Binding a probable molybdenum cofactor guanylyltransferase

This site on a bacterial probable molybdenum cofactor guanylyltransferase posed a mixed chemical problem: it consisted largely of loops, with charges of both signs and exposed backbone lying beside hydrophobic side chains. All structures and binding outcomes described here were computed, not measured.

Target sequence: MTGIVLIGGRSTRFGRDKVVAPVGDKLLIEHVIEVIEPLFEDILLIGHKRDDLRGFNIIEDLRPGCGPLGGIYTALSTVKTRQIFVFAADMPNLNEQFISHMISISDDHDIVIPVWSQGREPLHAIYHKRILPVVKALLDEDLFKIFNLLNRVDTSTITEEVIREFGLPEKMFANINTLHDIKHMVRQ

Starting minibinder, 90 residues: QPLQDLPDPELRDVLIRRARFRLERLNAKDPQQLSAQDRQDREFFQQFLQALEGGGGGQTVRQLAFQYFTYMKGDPNQIDDEELEEQLQQ

Backbone model:
Amino acid sequence: MTGIVLIGGRSTRFGRDKVVAPVGDKLLIEHVIEVIEPLFEDILLIGHKRDDLRGFNIIEDLRPGCGPLGGIYTALSTVKTRQIFVFAADMPNLNEQFISHMISISDDHDIVIPVWSQGREPLHAIYHKRILPVVKALLDEDLFKIFNLLNRVDTSTITEEVIREFGLPEKMFANINTLHDIKHMVRQ
Amino acid sequence: QPLQDLPDPELRDVLIRRARFRLERLNAKDPQQLSAQDRQDREFFQQFLQALEGGGGGQTVRQLAFQYFTYMKGDPNQIDDEELEEQLQQ
């Protein structure tokens, strides 16, 4: 299984450098990478190539302007593994044991995705390579919400009860969207 | 304060305010320039507001909130809810 980090996200409040924003003594993306690196043989970043991330294996987005679904298309088109685990670049509090659990139960589903009171977590989910034609069809229809993909394939969910056995979903799935969010995290 | 911690009447009012603002932005676009995603979004917010403001077939505010978050999650092409709330205060 290949680890995928989507770095091409738009952030109007951070500009284009959110991924390299300092969070404590590390960059935002380094918090993500450090948790997932021991769990995957290969990790790919999907987005625009950039000099400040030269130490990482960055794959250029094949469908620019199509949001995270375009990044998923690029990842599924590129990897040699049957499955990918997709991560957002802005979740600095990931739980290693929960990620390991998801990998262990991923079996032959098209998608394995956490579900809790704030919805599904498509940027903390496992995708099977066989769904690539469905992803392509959605992109060709100009339907860019991942919501559409989840409704067209065999999607297996992990319940909030199971998630809470590993930690707080409000912590592990928390995004960093503003400088205010960083300030509150650093002060803790 | 996290939305999940709000009492149901307050949660309902926040969701109505957000959905109305998003629908108004879609309705302000040139109808001949609407993308396929814009049309899907408009239909979603129209039905969502009808459920929140009328008799939504017995769905609770919590069930409707879950539908909203599920629809909105992972879409960076839209203004996020925090940025939306800032614009509503202006």
């Amino acid at each position: 299984m290949t680890g995928i980090v989507l770095i091409g996200g738009r952030s109007t409040r951070f500009g284009r450098d959110k991924v390299v924003a300092p969070v404590g003594d590390k960059l935002l993306i380094e918090h993500v990478i450090e948790v997932i690196e021991p769990l995957f043989e290969d990790i790919l970043l999907i987005g625009h190539k950039r000099d400040d991330l030269r130490g990482f294996n960055i794959i250029e987005d094949l469908r620019p302007g199509c949001g995270p679904l375009g990044g998923i298309y690029t990842a599924l088109s590129t990897v040699k593994t049957r499955q990918i685990f997709v991560f957002a670049a802005d979740m600095p509090n990931l739980n290693e044991q929960f990620i390991s659990h998801m990998i262990s139960i991923s079996d032959d589903h098209d998608i394995v995705i956490p579900v809790w009171s704030q919805g599904r977590e498509p940027l903390h989910a496992i995708y099977h390579k066989r769904i690539l034609p469905v992803v392509k069809a959605l992109l060709d229809e100009d339907l860019f919400k991942i919501f559409n993909l989840l409704n067209r394939v065999d999607t297996s969910t992990i319940t909030e009860e199971v998630i809470r056995e590993f930690g707080l979903p409000e912590k592990m799935f928390a995004n960093i969207n503003t400088l205010h969010d960083i300030k509150h995290m650093v002060r803790q | 304060q996290p939305l999940q911690d709000l009492p149901d009447p307050e949660l309902r009012d926040v969701l109505i305010r957000r959905a109305r603002f998003r629908l108004e932005r879609l309705n302000a676009k040139d109808p001949q320039q609407l993308s396929a995603q814009d049309r899907q979004d408009r239909e979603f917010f129209q039905q969502f507001l009808q459920a929140l403001e009328g008799g939504g077939g017995g769905q609770t505010v919590r069930q409707l909130a879950f539908q909203y978050f599920t629809y909105m999650k992972g879409d960076p092409n839209q203004i996020d809810d925090e940025e939306l709330e800032e614009q509503l205060q202006q």

Residues belong to the binder unless marked as the target's. Initially, Q37, Q40 and D41 in helix 2 met target F144, K145 and N148. In helix 3, F66, F69, T70 and Y71 covered target V115, Q118 to R120, K145 and F147. The next loop made salt bridges from K73, D75 and D80 to target E121, K145 and R13, respectively. Each variant was compared with its parent, the best design up to that point.

1. M72Y+Q78W+E83K was predicted to weaken binding and was dropped. Neither aromatic side chain gained a contact: Y72 only grazed target K145, and W78 had no steady partner. E83 had rested against target R13, whereas K83 did not, plausibly because the positive charges repelled.

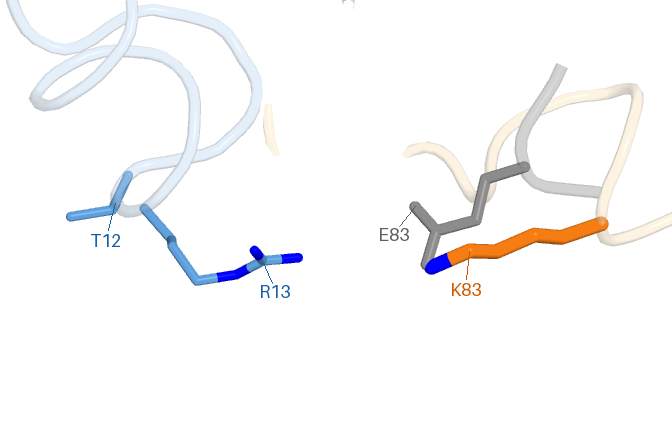
E83K near target T12 and R13, with the old side chain gray, the new one orange and target residues blue. Dashes in these pictures mark polar contacts in a single prediction; only those that persist from model to model count as bonds in the text.

2. Q4A+D41H+F69Y was expected to reduce affinity sharply and was discarded. In the parent, Q4 hydrogen-bonded to target Q118, F69 lay against that glutamine, and D41 paired with target K145. The variant could not be placed reliably, so the loss of these polar interactions was only a possible cause.

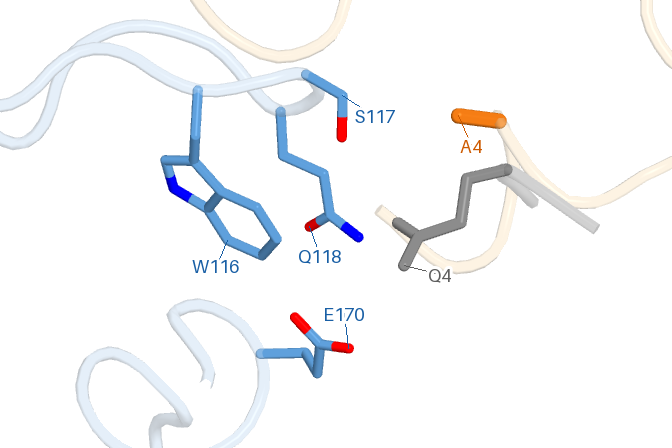
Q4A overlaid on the parent's pose, near target W116, S117 and Q118.

3. D41Q+F66T+E86Y was expected to be a much weaker binder, leaving the parent in place. No dependable complex emerged. Glutamine lacked the charge that D41 offered target K145, and threonine was probably too small to replace the F66 ring over target V115 and G119. E86 had only brushed target R13.

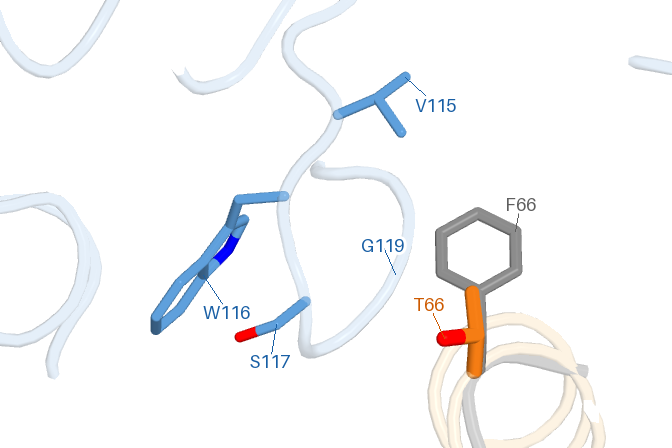
F66T on the parent's pose, beside target V115 and G119.

4. P2L+T70N+D75S was predicted to strengthen binding and became the parent. L2 reached target E170, whereas proline had lacked a steady contact. N70 traded packing against target R120 and F147 for contact with target G119 and a hydrogen bond to the target R120 backbone, a natural partner for an amide. S75 replaced the salt bridge to target K145 with a hydrogen bond. Q4 and E82 also gained hydrogen bonds, to target S117 and R13, respectively. No single mutation could be credited.

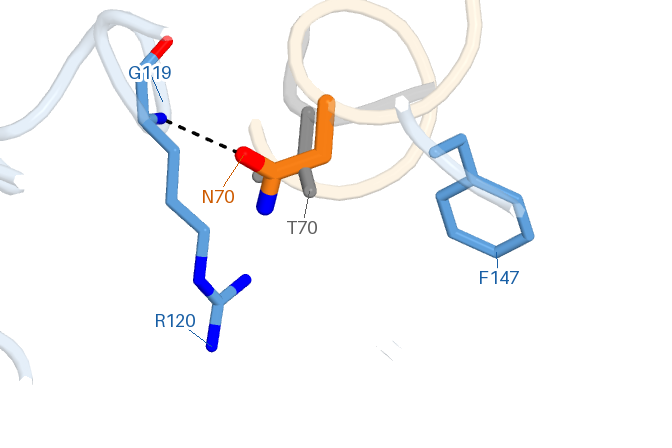
T70N with target G119, R120 and F147.

5. F69E+Y71Q+K73T was predicted to be severely damaging and was rejected. The two rings had covered target Q118, K145 and F147. K73 had paired with target E121, touched target P122 and hydrogen-bonded to the target Q118 backbone. Removing aromatic surface and positive charge together may explain why no convincing binding mode remained.

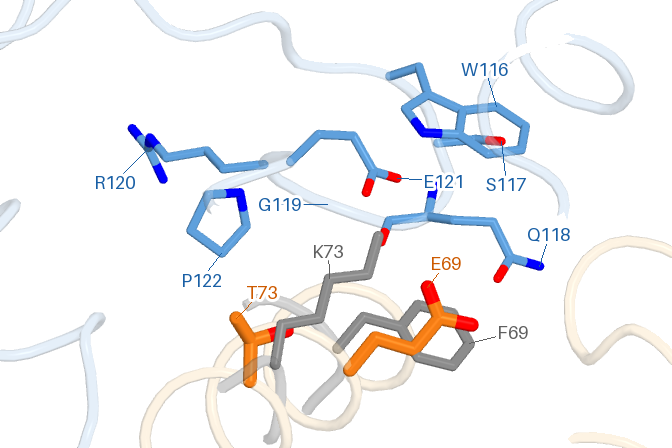
K73T and F69E on the parent's pose, along target W116 to P122.

6. For D41I+K73R+D80E, the prediction was greatly weakened binding, and the parent stood. All three original residues formed salt bridges, to target K145, E121 and R13, respectively. Isoleucine removed one charge, while the other mutations kept charge but altered reach. Without a reliable structure, their effects remained unresolved.

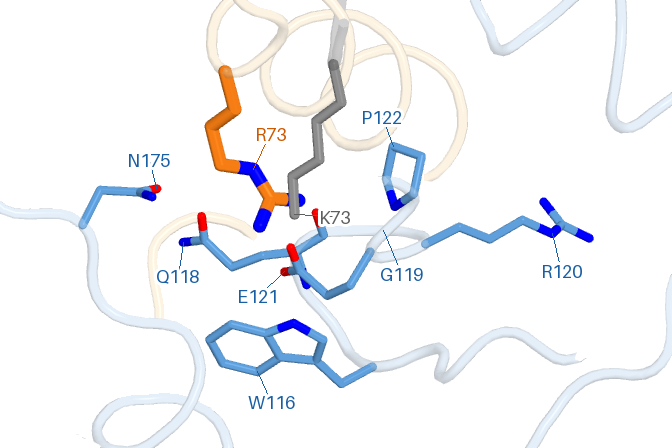
K73R overlaid on the parent's pose, near target Q118, E121 and P122.

7. G74Y+S75D+D80E was predicted to be tolerated, with binding about unchanged, and was not adopted. Y74 lay against target P68, P122 and L123, where glycine had offered little, and D75 restored the salt bridge to target K145. However, E80 lost the bridge to target R13, and A36 and Q37 lost contacts with target D142. Gains and losses may have cancelled.

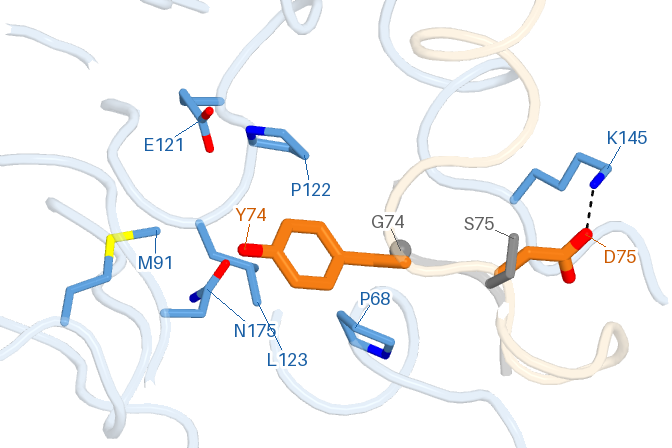
G74Y and S75D with target P68, P122, L123 and K145.

8. F66N+N77V+E83R was expected to reduce affinity greatly and was set aside. N66 hydrogen-bonded to the target W116 backbone but gave up the ring's packing on target V115 and G119. V77 lost a hydrogen bond to the target G65 backbone. Both R83 and E82 were out of contact with target R13, again consistent with repulsion from an added positive charge.

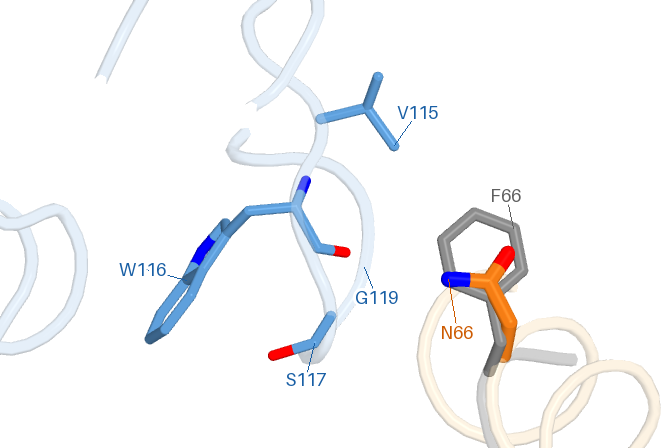
F66N beside target V115, W116 and G119.

9. L2F+K73Y+E83K was expected to be a far weaker binder and was not kept. Y73 lay against target P122 and L123, which apparently did not repay the lost salt bridge to target E121 and hydrogen bond to target Q118. F2 only skimmed target E170, and E82 lost its backbone hydrogen bond to target R13 as its neighbour became lysine.

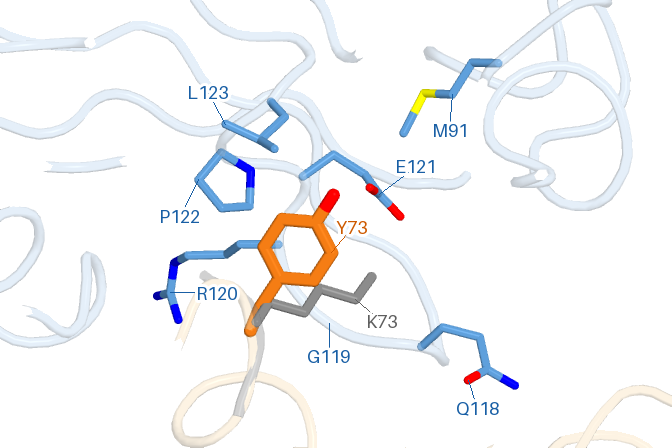
K73Y among target Q118, E121, P122 and L123.

10. N70Q+K73P+S75D was predicted to weaken binding drastically, so the parent remained. The variant had no trustworthy placement. Proline could supply neither the charge nor the hydrogen bond of K73, and the longer Q70 may have fitted the target R120 backbone poorly. S75D, present in tolerated variant 7, seemed a less likely cause.

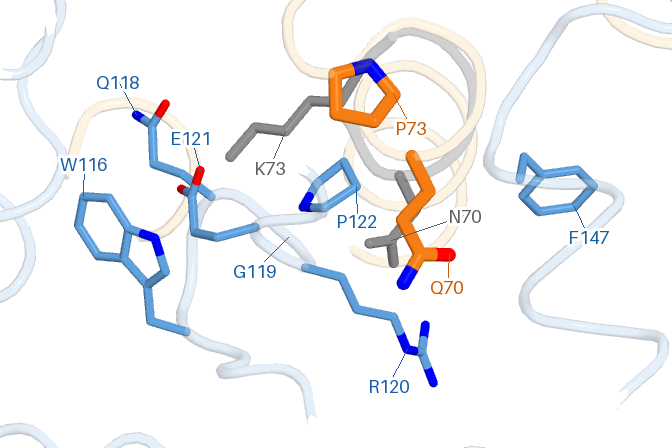
K73P and N70Q on the parent's pose, near target Q118 to P122.

11. Q4N+Q40H+E82L was expected to reduce affinity and was dropped. N4 still hydrogen-bonded to target S117. H40 stayed against target L143 but lost the hydrogen bond to target N148. L82 removed a negative charge near target D181, yet gave up contact with target R13, as did the E86 salt bridge. These losses probably outweighed any relief of repulsion.

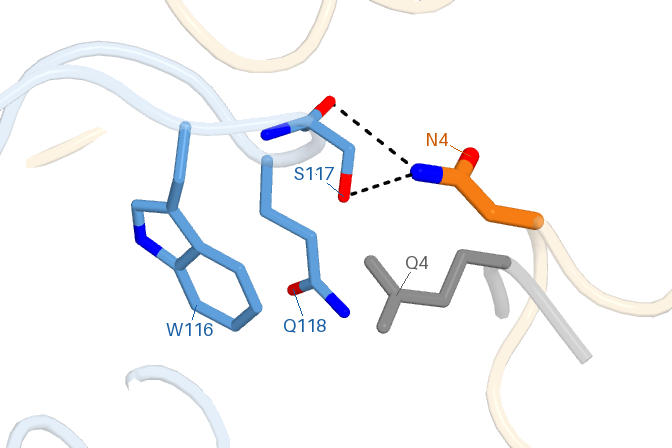
Q4N with target W116, S117 and Q118.

12. L2V+D41E+F66V was predicted to be highly damaging and was rejected. No reliable complex was obtained. The smaller valines may have fallen short of target E170, V115 and G119, which L2 and F66 had reached. E41 kept its charge, though its extra length might have disturbed the pairing with target K145.

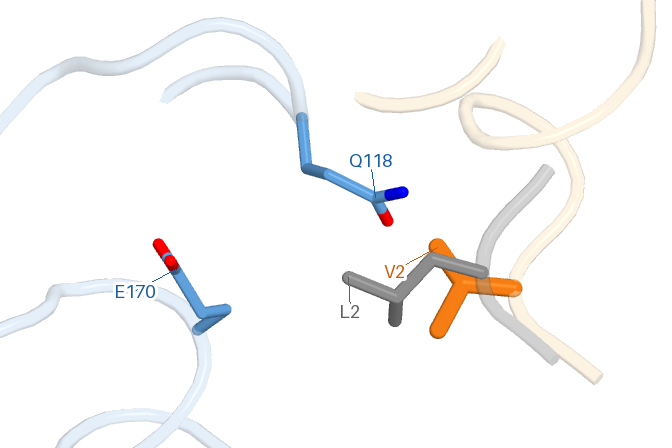
L2V overlaid on the parent's pose, near target Q118 and E170.

13. With K73R+G74S+D80Y, affinity was expected to fall steeply, and the parent was retained. The binding mode was uncertain. Arginine may not have reproduced lysine's fit between target Q118 and E121, and Y80 could not form a salt bridge to target R13. Variant 7 had tolerated replacing G74 and losing that bridge, which cast suspicion on K73R without isolating it.

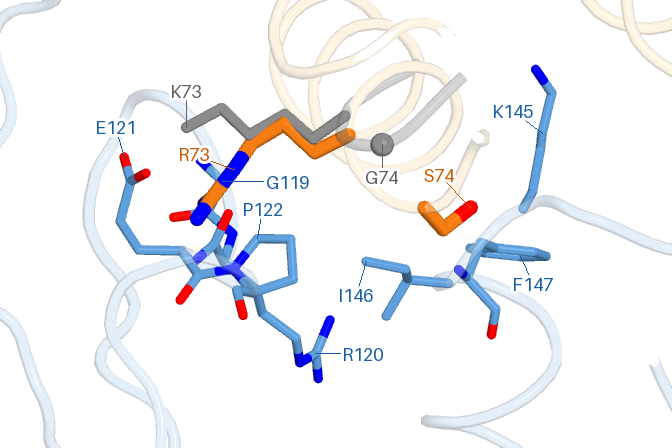
K73R and G74S on the parent's pose, near target E121, P122 and I146.

14. D41Y+Y71Q+D80Q was expected to be a much weaker binder and was discarded. D41 and Y71 had both held target K145, one by charge and the other by packing, while D80 had paired with target R13. Stripping two partners from that lysine was a plausible cause, though the variant could not be positioned with confidence.

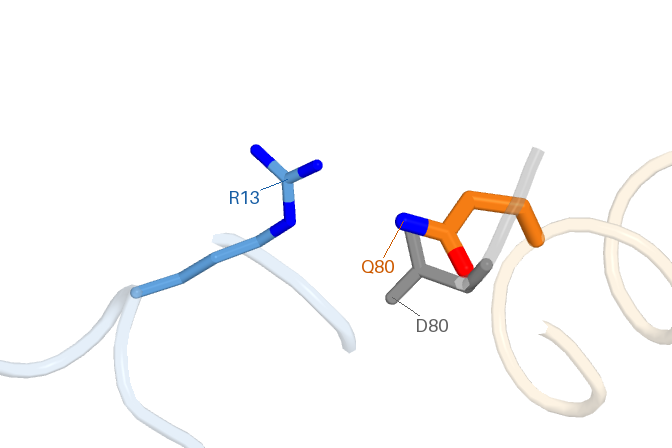
D80Q overlaid on the parent's pose, beside target R13.

15. Q4N+Q32A+N77T was expected to enhance affinity and was carried forward. N4 hydrogen-bonded to the target S117 backbone, while position 32 had no steady contact before or after. T77 lost the hydrogen bond to target G65 and only brushed target R10. Elsewhere, L2 gained packing against target Q118 and P76 against target G67, and S75 exchanged its hydrogen bond to target K145 for packing. These contacts did not clearly explain the gain, particularly as Q4N had also appeared in variant 11.

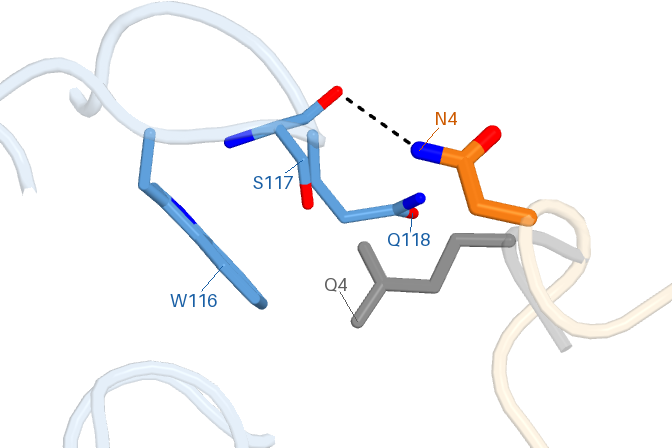
Q4N beside target W116, S117 and Q118.

The best design overall was variant 15, carrying P2L+Q4N+Q32A+T70N+D75S+N77T. It had a confidently modelled interface and was predicted to bind more strongly than the starting design.

Final sequence: QLLNDLPDPELRDVLIRRARFRLERLNAKDPAQLSAQDRQDREFFQQFLQALEGGGGGQTVRQLAFQYFNYMKGSPTQIDDEELEEQLQQ

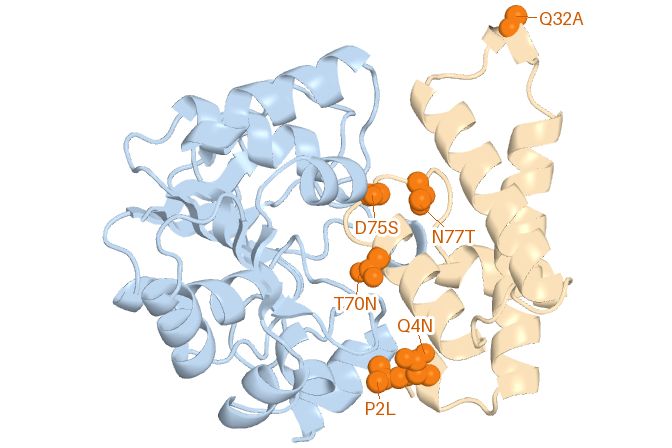
The final complex, with the target pale blue, the binder pale orange and side chains that differ from the start as orange spheres.

The predictions favored keeping aspartate at 41 for target K145, lysine at 73 for target E121 and the target Q118 backbone, and the aromatic F66, F69 and Y71 over target V115, Q118, G119 and F147. Every variant that altered one of these was predicted to bind far more weakly, even when charge was conserved, although each carried other mutations too.

Around that core, the favored design used the amides N4, Q37 and N70 to hydrogen-bond to target backbone, Q40 to reach target N148, leucine at 2 for packing and a small serine at 75. Glutamates at 82, 83 and 86 surrounded target R13, while the salt bridges from 75 and 80 appeared dispensable. The predictions argued against positive charge at 83, smaller side chains in place of the helix 3 rings, and any replacement of D41 or K73.